The binder covers a patch of a DsrE family protein where helices lie beside a set of strands. The surface is rich in arginine and lysine, with a few small nonpolar residues among them, and the binder is a nanobody that meets it through CDR1 and CDR3.

Target: MPTPTFFRGKVLKAVIEVDSAAPARWNYAVAVLSNIEKAFGKNPRRYRLELVAFGPGIRMLSIWSDAHNRMALTQLAAHGLKIRACHNAMLANHLTRKDIFAFARVVPAGVLEIARKEMQGYVALKP

Starting nanobody: QVQLQESGGGLVQAGGSLRLSCAASGRTFIIRTMGWFRKAPGKEREFVAAILWSSGSTYYADSVKGRFAFSRDNAKNTVYLQMNSLKPEDTAVYYCVAGFDDDEDSIEEYDYDYWGQGTQVTVSS

Here is the predicted structure of the unmutated complex.
């Protein structure tokens, strides 16, 4: 199906919230991100995408996560997905920088990063 | 992936000038902002300046406004930071950075996904 006419001449700016430790929820978040990219012809000039993992969702960014998740995030990051790890969530889950993917940047607080992105014109989406 | 290579650092007397260069290579078409951070001994990394890739708009930290000028060479995927009226307080390792945001308030370290290895600037009294 074609991309809605509303997006013609616009750049979609979206921040994706991940707050679940369940791999099924991670798989859905990956699918949503992939579908957005496809909807815009994988043209990185048409969208700005960021994923923020916080709360229990921080486990999605662990290098010890399942192989499907690791491969999917690696591919999305290579395509320009911004990936942000909540430092407070890392502490609460006993994770250090060595446990988190190298392509993920650590932010002080995930909810503040989401708020900052919304103030910059990103829409927050919770798959 | 994007690689960043800085050059132009060195030792200079207070009041002097240096020009830093940063060349981007690799998947440069995804870059929307290039900039500079610096790390002085005993201090946290701080934002210095950035340029929006598409428009050429520049923005600066208050501490360097009027003294530093950022420019680019589109033909070579290269940006320049002209640093004038240098002070001992400008002594730091300067890092070239690149990111995917095109907002003029991208001043946080984590707004920039790609970082060079850094070039030393030393300003003597």
């Amino acid at each position: 199906m074609p991309t809605p006419t509303f997006f013609r001449g616009k750049v979609l700016k979206a921040v994706i919230e991940v707050d679940s430790a369940a791999p099924a929820r991670w798989n859905y978040a990956v699918a949503v991100l992939s579908n957005i990219e496809k909807a815009f012809g994988k043209n990185p000039r048409r969208y700005r995408l960021e994923l923020v993992a916080f709360g229990p969702g921080i486990r999605m960014l662990s290098i010890w996560s399942d192989a499907h998740n690791r491969m999917a995030l690696t591919q999305l990051a290579a395509h320009g997905l911004k990936i942000r790890a909540c430092h407070n969530a890392m502490l609460a889950n006993h994770l250090t920088r060595k446990d988190i993917f190298a392509f993920a940047r650590v932010v002080p607080a995930g909810v503040l990063e989401i708020a900052r992105k919304e103030m910059q014109g990103y829409v927050a989406l919770k798959p | 992936q994007v690689q960043l290579q800085e050059s132009g650092g060195g030792l200079v007397q207070a009041g002097g000038s240096l020009r830093l260069s940063c060349a981007a290579s690799g998947r440069t078409f995804i870059i929307r902002t290039m900039g500079w951070f610096r790390k002085a001994p005993g201090k946290e990394r701080e934002f210095v300046a950035a340029i929006l890739w598409s428009s050429g708009s520049t923005y600066y930290a208050d501490s360097v406004k009027g003294r530093f000028a950022f420019s680019r060479d589109n033909a070579k995927n290269t940006v320049y930071l002209q640093m004038n009226s240098l002070k001992p307080e400008d002594t730091a390792v300067y890092y070239c950075v690149a990111g995917f945001d095109d907002d003029e308030d991208s001043i946080e370290e984590y707004d920039y996904d790609y970082w060079g290895q850094g070039t030393q600037v030393t300003v003597s009294s």

Numbering runs sequentially along each chain, without an antibody scheme. All structures and binding effects here are computed, not measured, and may be mistaken. Each mutant is built on, and compared with, the best design so far, which I call the template.

We begin with D102E and D105Q together in CDR3, a large predicted loss. In the template, D102 forms a salt bridge with target R48 and D105 hydrogen-bonds to target Q120, but the mutant cannot be placed reliably. Glutamate keeps the charge, so its extra length may matter, although either mutation could be responsible.

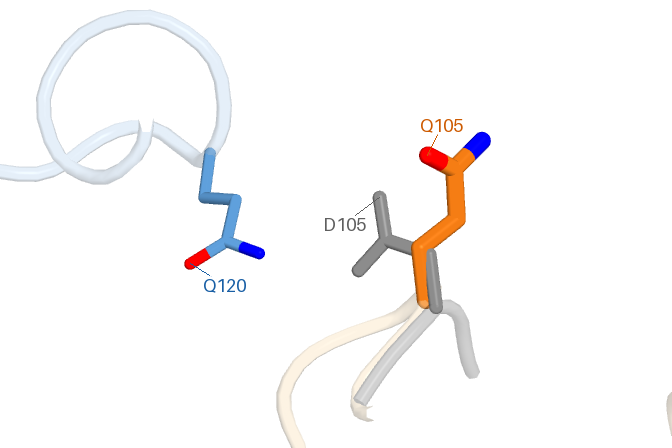
D105Q beside target Q120, with the old side chain in gray, the new one in orange and target residues in blue. Here and below, any dashes link polar atoms that lie close in one sampled model; some don't hold up in repeat predictions, and the text doesn't count them.

D105T alone leaves predicted binding about the same. Threonine keeps the hydrogen bond to target Q120, which needs no charged partner. Binder D103 loses its salt bridge to target K13, while binder D101 settles against target Y122. The template stays as it is.

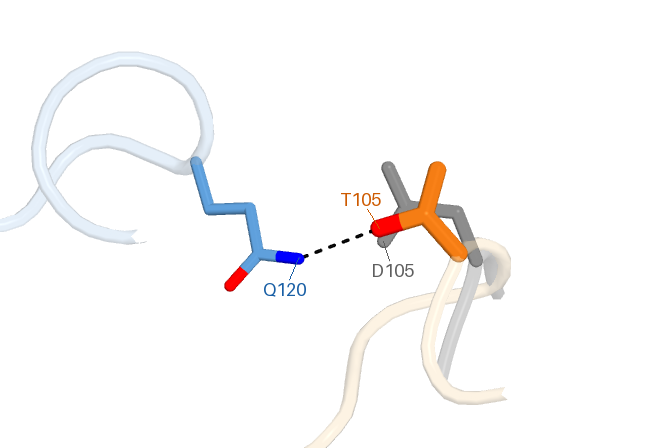
D105T and target Q120.

R32L, in CDR1, is a predicted gain. The arginine hydrogen-bonds to the backbone of target P44, but it also lies against target R48, putting two positive charges together. Leucine gives up the bond and still rests on R48, so relief of that repulsion probably outweighs the loss. L32 enters the template.

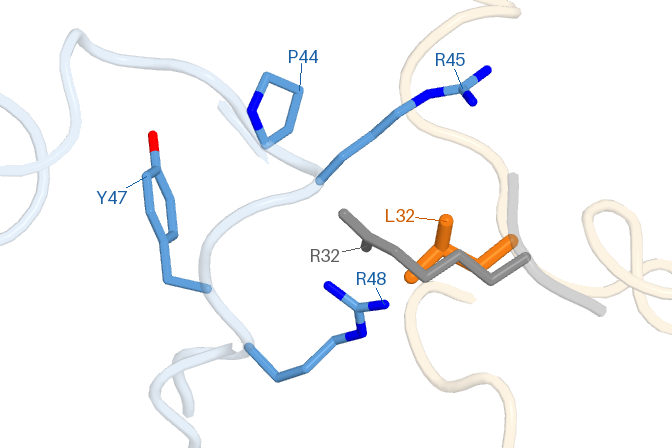
R32L among target P44, R45, Y47 and R48.

The calculation strongly disfavors Y110L, in CDR3. The tyrosine lies on target V107 and P108 while its backbone hydrogen-bonds to target R84. With leucine, no dependable complex emerges, which suggests that a branched aliphatic group cannot replace the broad ring on this nonpolar spot.

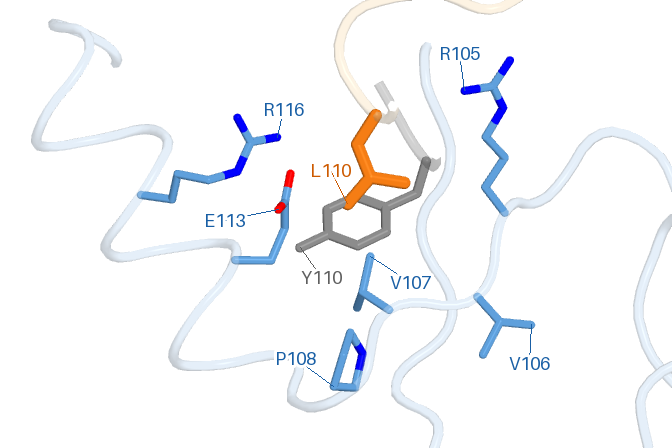
Y110L near target V107, P108 and their neighbors.

Y112E, two residues along, is much less likely to bind, by the model. Y112 only grazes target R105, yet the mutant has no well-defined position on the target. The contacts do not explain this; the ring may help support CDR3 itself.

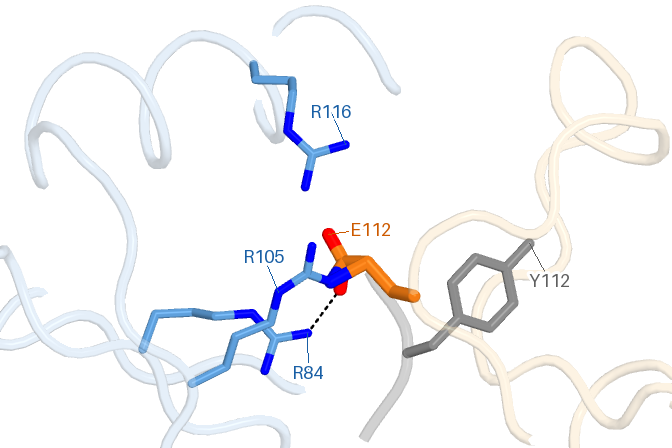
Y112E with target R84, R105 and R116.

Back in CDR1, F29L makes no appreciable difference to the prediction. The ring's contact with target P44 gives way to a hydrogen bond from the L29 backbone to target R45, and binder I30 takes over at P44. The exchange appears even, and F29 stays.

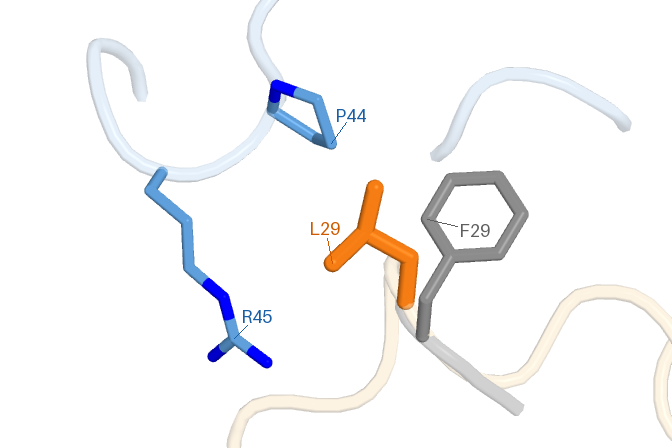
F29L beside target P44 and R45.

D105S is neutral in the calculation and is not kept. Serine, like aspartate and threonine, hydrogen-bonds to target Q120, which binder D103 now touches too. A small polar residue seems sufficient at 105.

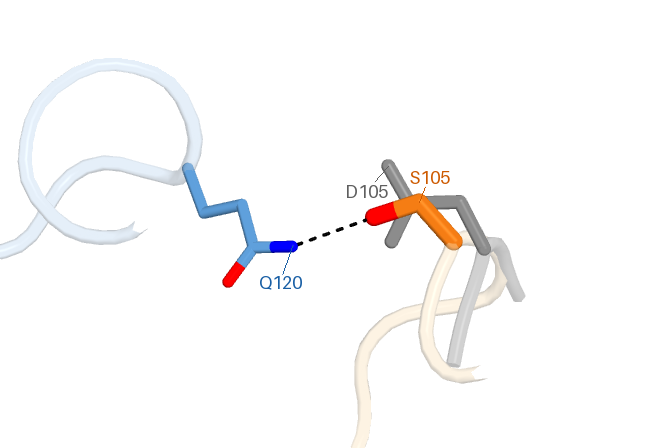
D105S and target Q120.

Pairing R27M in CDR1 with D113S in CDR3 gives a predicted loss. R27 donates a hydrogen bond to the backbone of target A78, whereas methionine merely brushes A78 and H79. D113 forms a salt bridge with target R84, whereas serine finds no lasting partner. Two polar links go at once, so the cost cannot be apportioned.

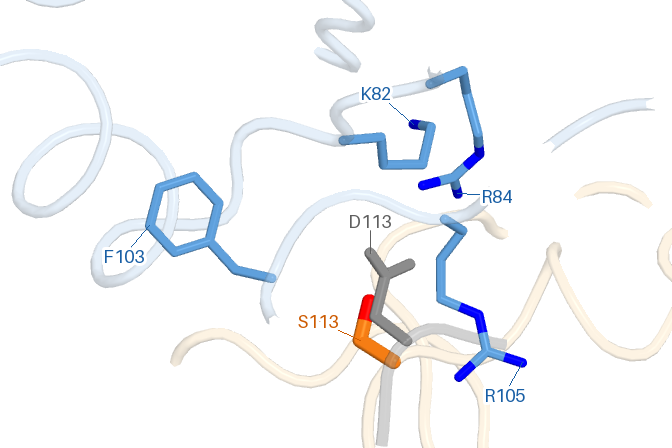
D113S with target K82, R84, F103 and R105.

D102G with D103S is heavily disfavored by the calculation. These CDR3 aspartates pair with target R48 and K13 respectively, and without them the model finds no convincing arrangement. Lost charge pairing is a plausible cause, and glycine may also loosen the loop.

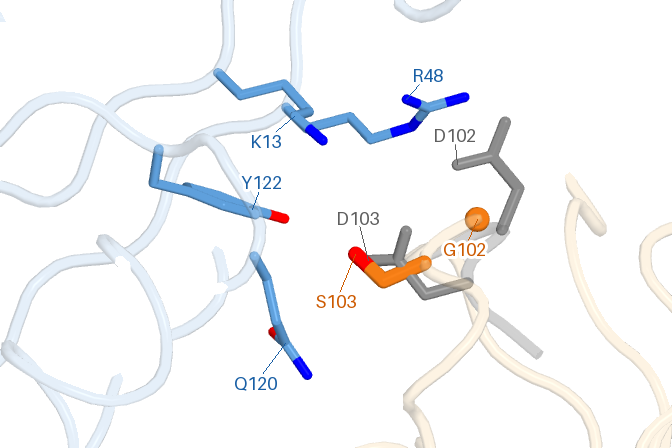
D102G and D103S near target K13, R48, Q120 and Y122.

Y110E brings a large predicted loss. The ring that covers target V107 and P108 is gone, and the binder's placement becomes uncertain. However basic the wider surface is, a carboxylate is probably a poor match for these two nonpolar residues.

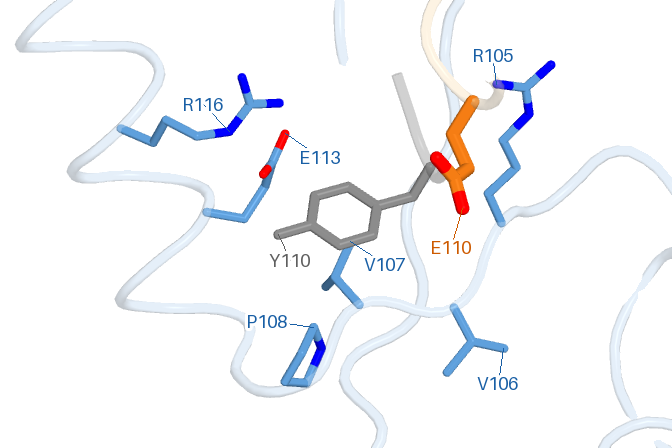
Y110E near target V107, P108, E113 and R116.

By the model, D102W makes the nanobody far less likely to bind. Tryptophan cannot reproduce the salt bridge to target R48, and no reliable complex results. This shows that position 102 is sensitive on its own, though it does not separate lost charge from added bulk.

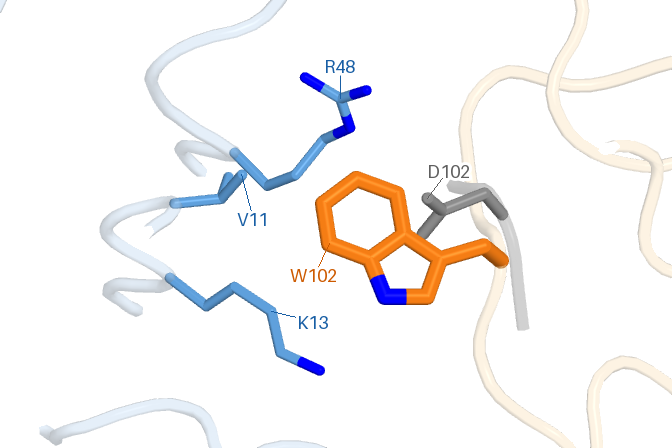
D102W with target V11, K13 and R48.

A large predicted loss also follows D113P. The salt bridge to target R84 disappears, and proline only skims target R105. Binder Y110 and D103 pick up contacts, but binder R27, F29 and F100 lose theirs with target A78, P44 and G80 respectively. Proline's constrained backbone may shift the whole binder, which would explain why this fares worse than the mutant containing D113S.

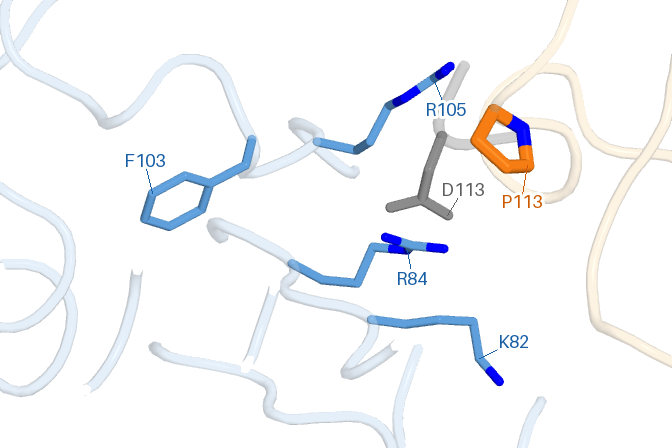
D113P with target K82, R84, F103 and R105.

The calculation favors F100N, in CDR3. Phenylalanine simply leans on target G80 and K82. Asparagine hydrogen-bonds to the backbone of G80, and its own backbone bonds to K82, so a small amide seems to suit this junction of loop and strand. Binder I30 also gains contact with target G80, and binder D103 with target Q120. N100 joins L32 in the template.

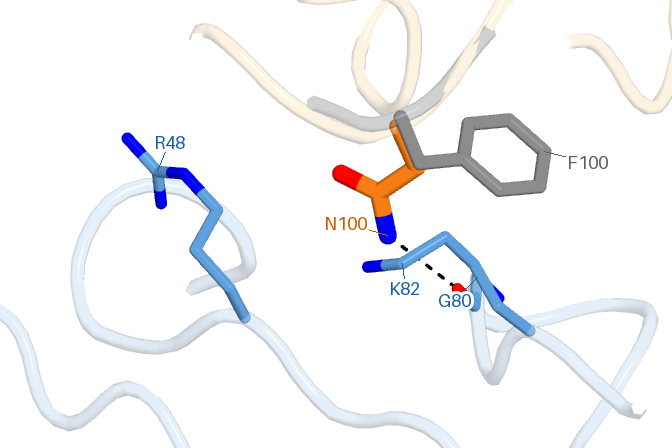
F100N beside target R48, G80 and K82.

On this template, F29L again leaves the prediction essentially unchanged. Here F29 both rests on target P44 and makes a backbone hydrogen bond to target R45, while L29 hardly reaches either. Those contacts apparently count for little, and the mutation is not adopted.

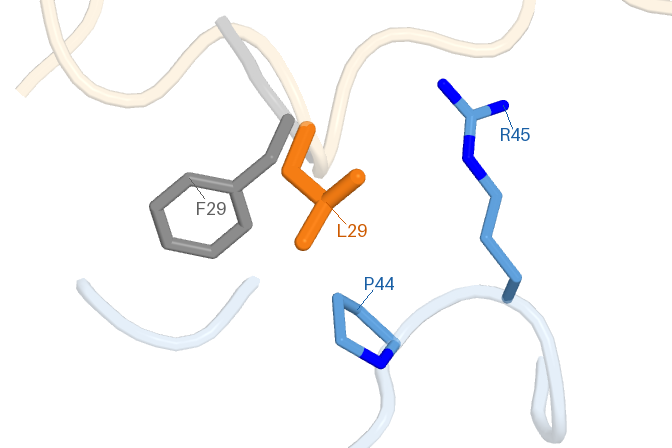
F29L with target P44 and R45.

F29L combined with I30L is more likely to bind, by the model. L29 leaves target P44 but keeps the backbone hydrogen bond to target R45 and lies against that residue. L30 retains isoleucine's contacts with target P44 and G80 and adds H79, perhaps because its branch sits farther from the backbone. Since F29L alone is neutral, the gain points to I30L, by itself or in concert with L29. Both go into the template.

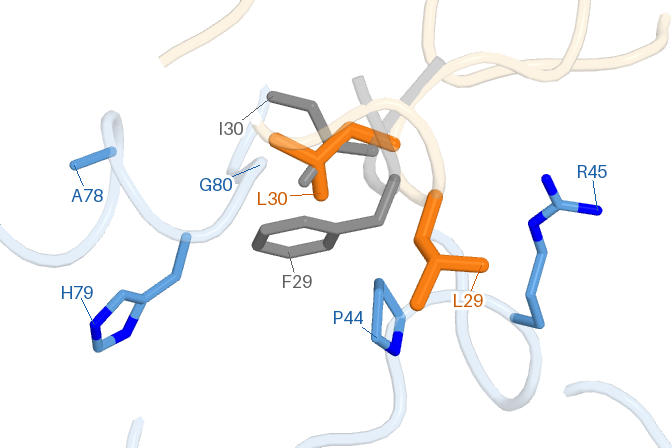
F29L and I30L among target P44, R45, A78, H79 and G80.

D111Y with D113Q, both in CDR3, produces a large predicted loss. Y111 still touches and hydrogen-bonds to target R116, but the salt bridge is gone. Q113 loses both the salt bridge to target R84 and the backbone hydrogen bond to target R105. Binder D101 also leaves target Y122 and sits near the like charge of target E50. Removing two acids probably hurts, though neither mutation is isolated.

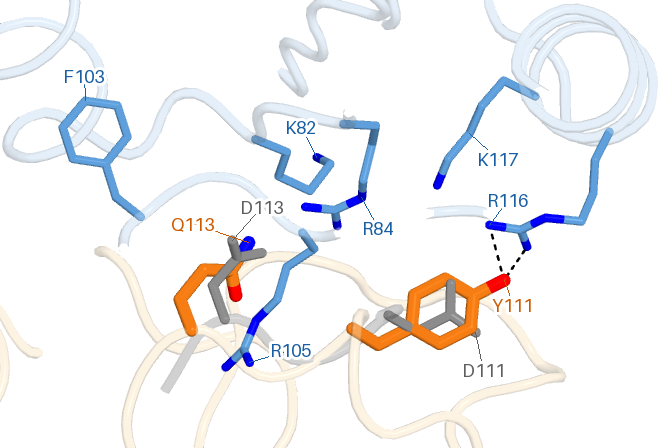
D111Y and D113Q near target K82, R84, R105, R116 and K117.

D103S with Y110G is strongly disfavored by the calculation. Serine touches target Q120 as the aspartate does, and glycine keeps the backbone hydrogen bond to target R84, but the packing against target V107 and P108 vanishes. Binder D111 gains a salt bridge to target K117, while binder D113 loses its backbone bond to target R105. Given the other mutations at 110, the missing ring is the likelier cause, although D103S is never tested alone.

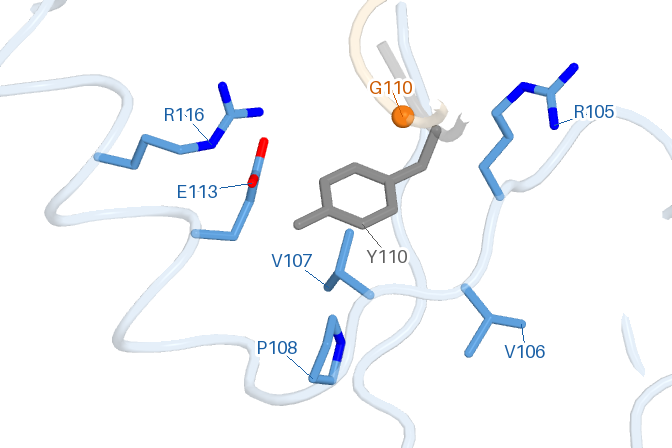
Y110G near target V107, P108 and their neighbors.

The best design overall carries F29L, I30L, R32L and F100N. It is a large predicted gain over the start, and its interface is modelled with confidence.

Final nanobody: QVQLQESGGGLVQAGGSLRLSCAASGRTLLILTMGWFRKAPGKEREFVAAILWSSGSTYYADSVKGRFAFSRDNAKNTVYLQMNSLKPEDTAVYYCVAGNDDDEDSIEEYDYDYWGQGTQVTVSS

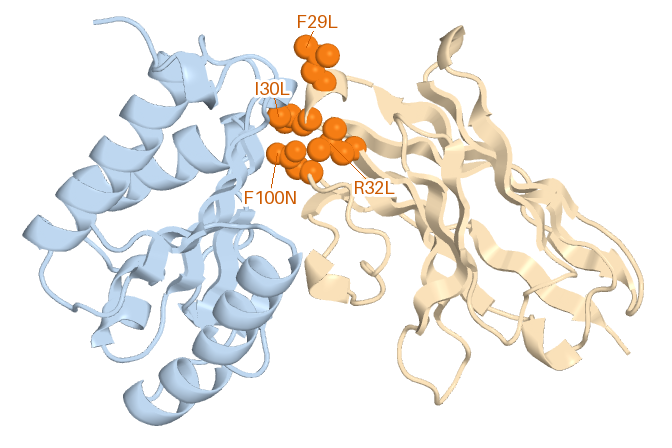
The final complex, with the target in pale blue, the binder in pale orange and the mutated side chains as orange spheres.

Against this target, the predictions favor an acidic CDR3 whose charges have specific partners: binder D101, D102, D111 and D113 pair with target K117, R48, R116 and R84 respectively. The evidence is firmest for D102 and D113, where single mutations are costly. The predictions also favor keeping tyrosine at 110, over target V107 and P108, and placing asparagine at 100 to meet the backbone of target G80. Binder position 105 accepts aspartate, serine or threonine.

In CDR1, the preference is for leucine at 30, against target P44, H79 and G80, and at 32, against target R45 and R48. Position 29 tolerates phenylalanine or leucine, and R27 is reasonable to keep for its bond to target A78. The things to avoid, by the model, are a positive charge beside target R48, loss of the aspartates that pair with R48 and R84, proline at binder 113, loss of the ring at 110, and glutamate in place of Y112.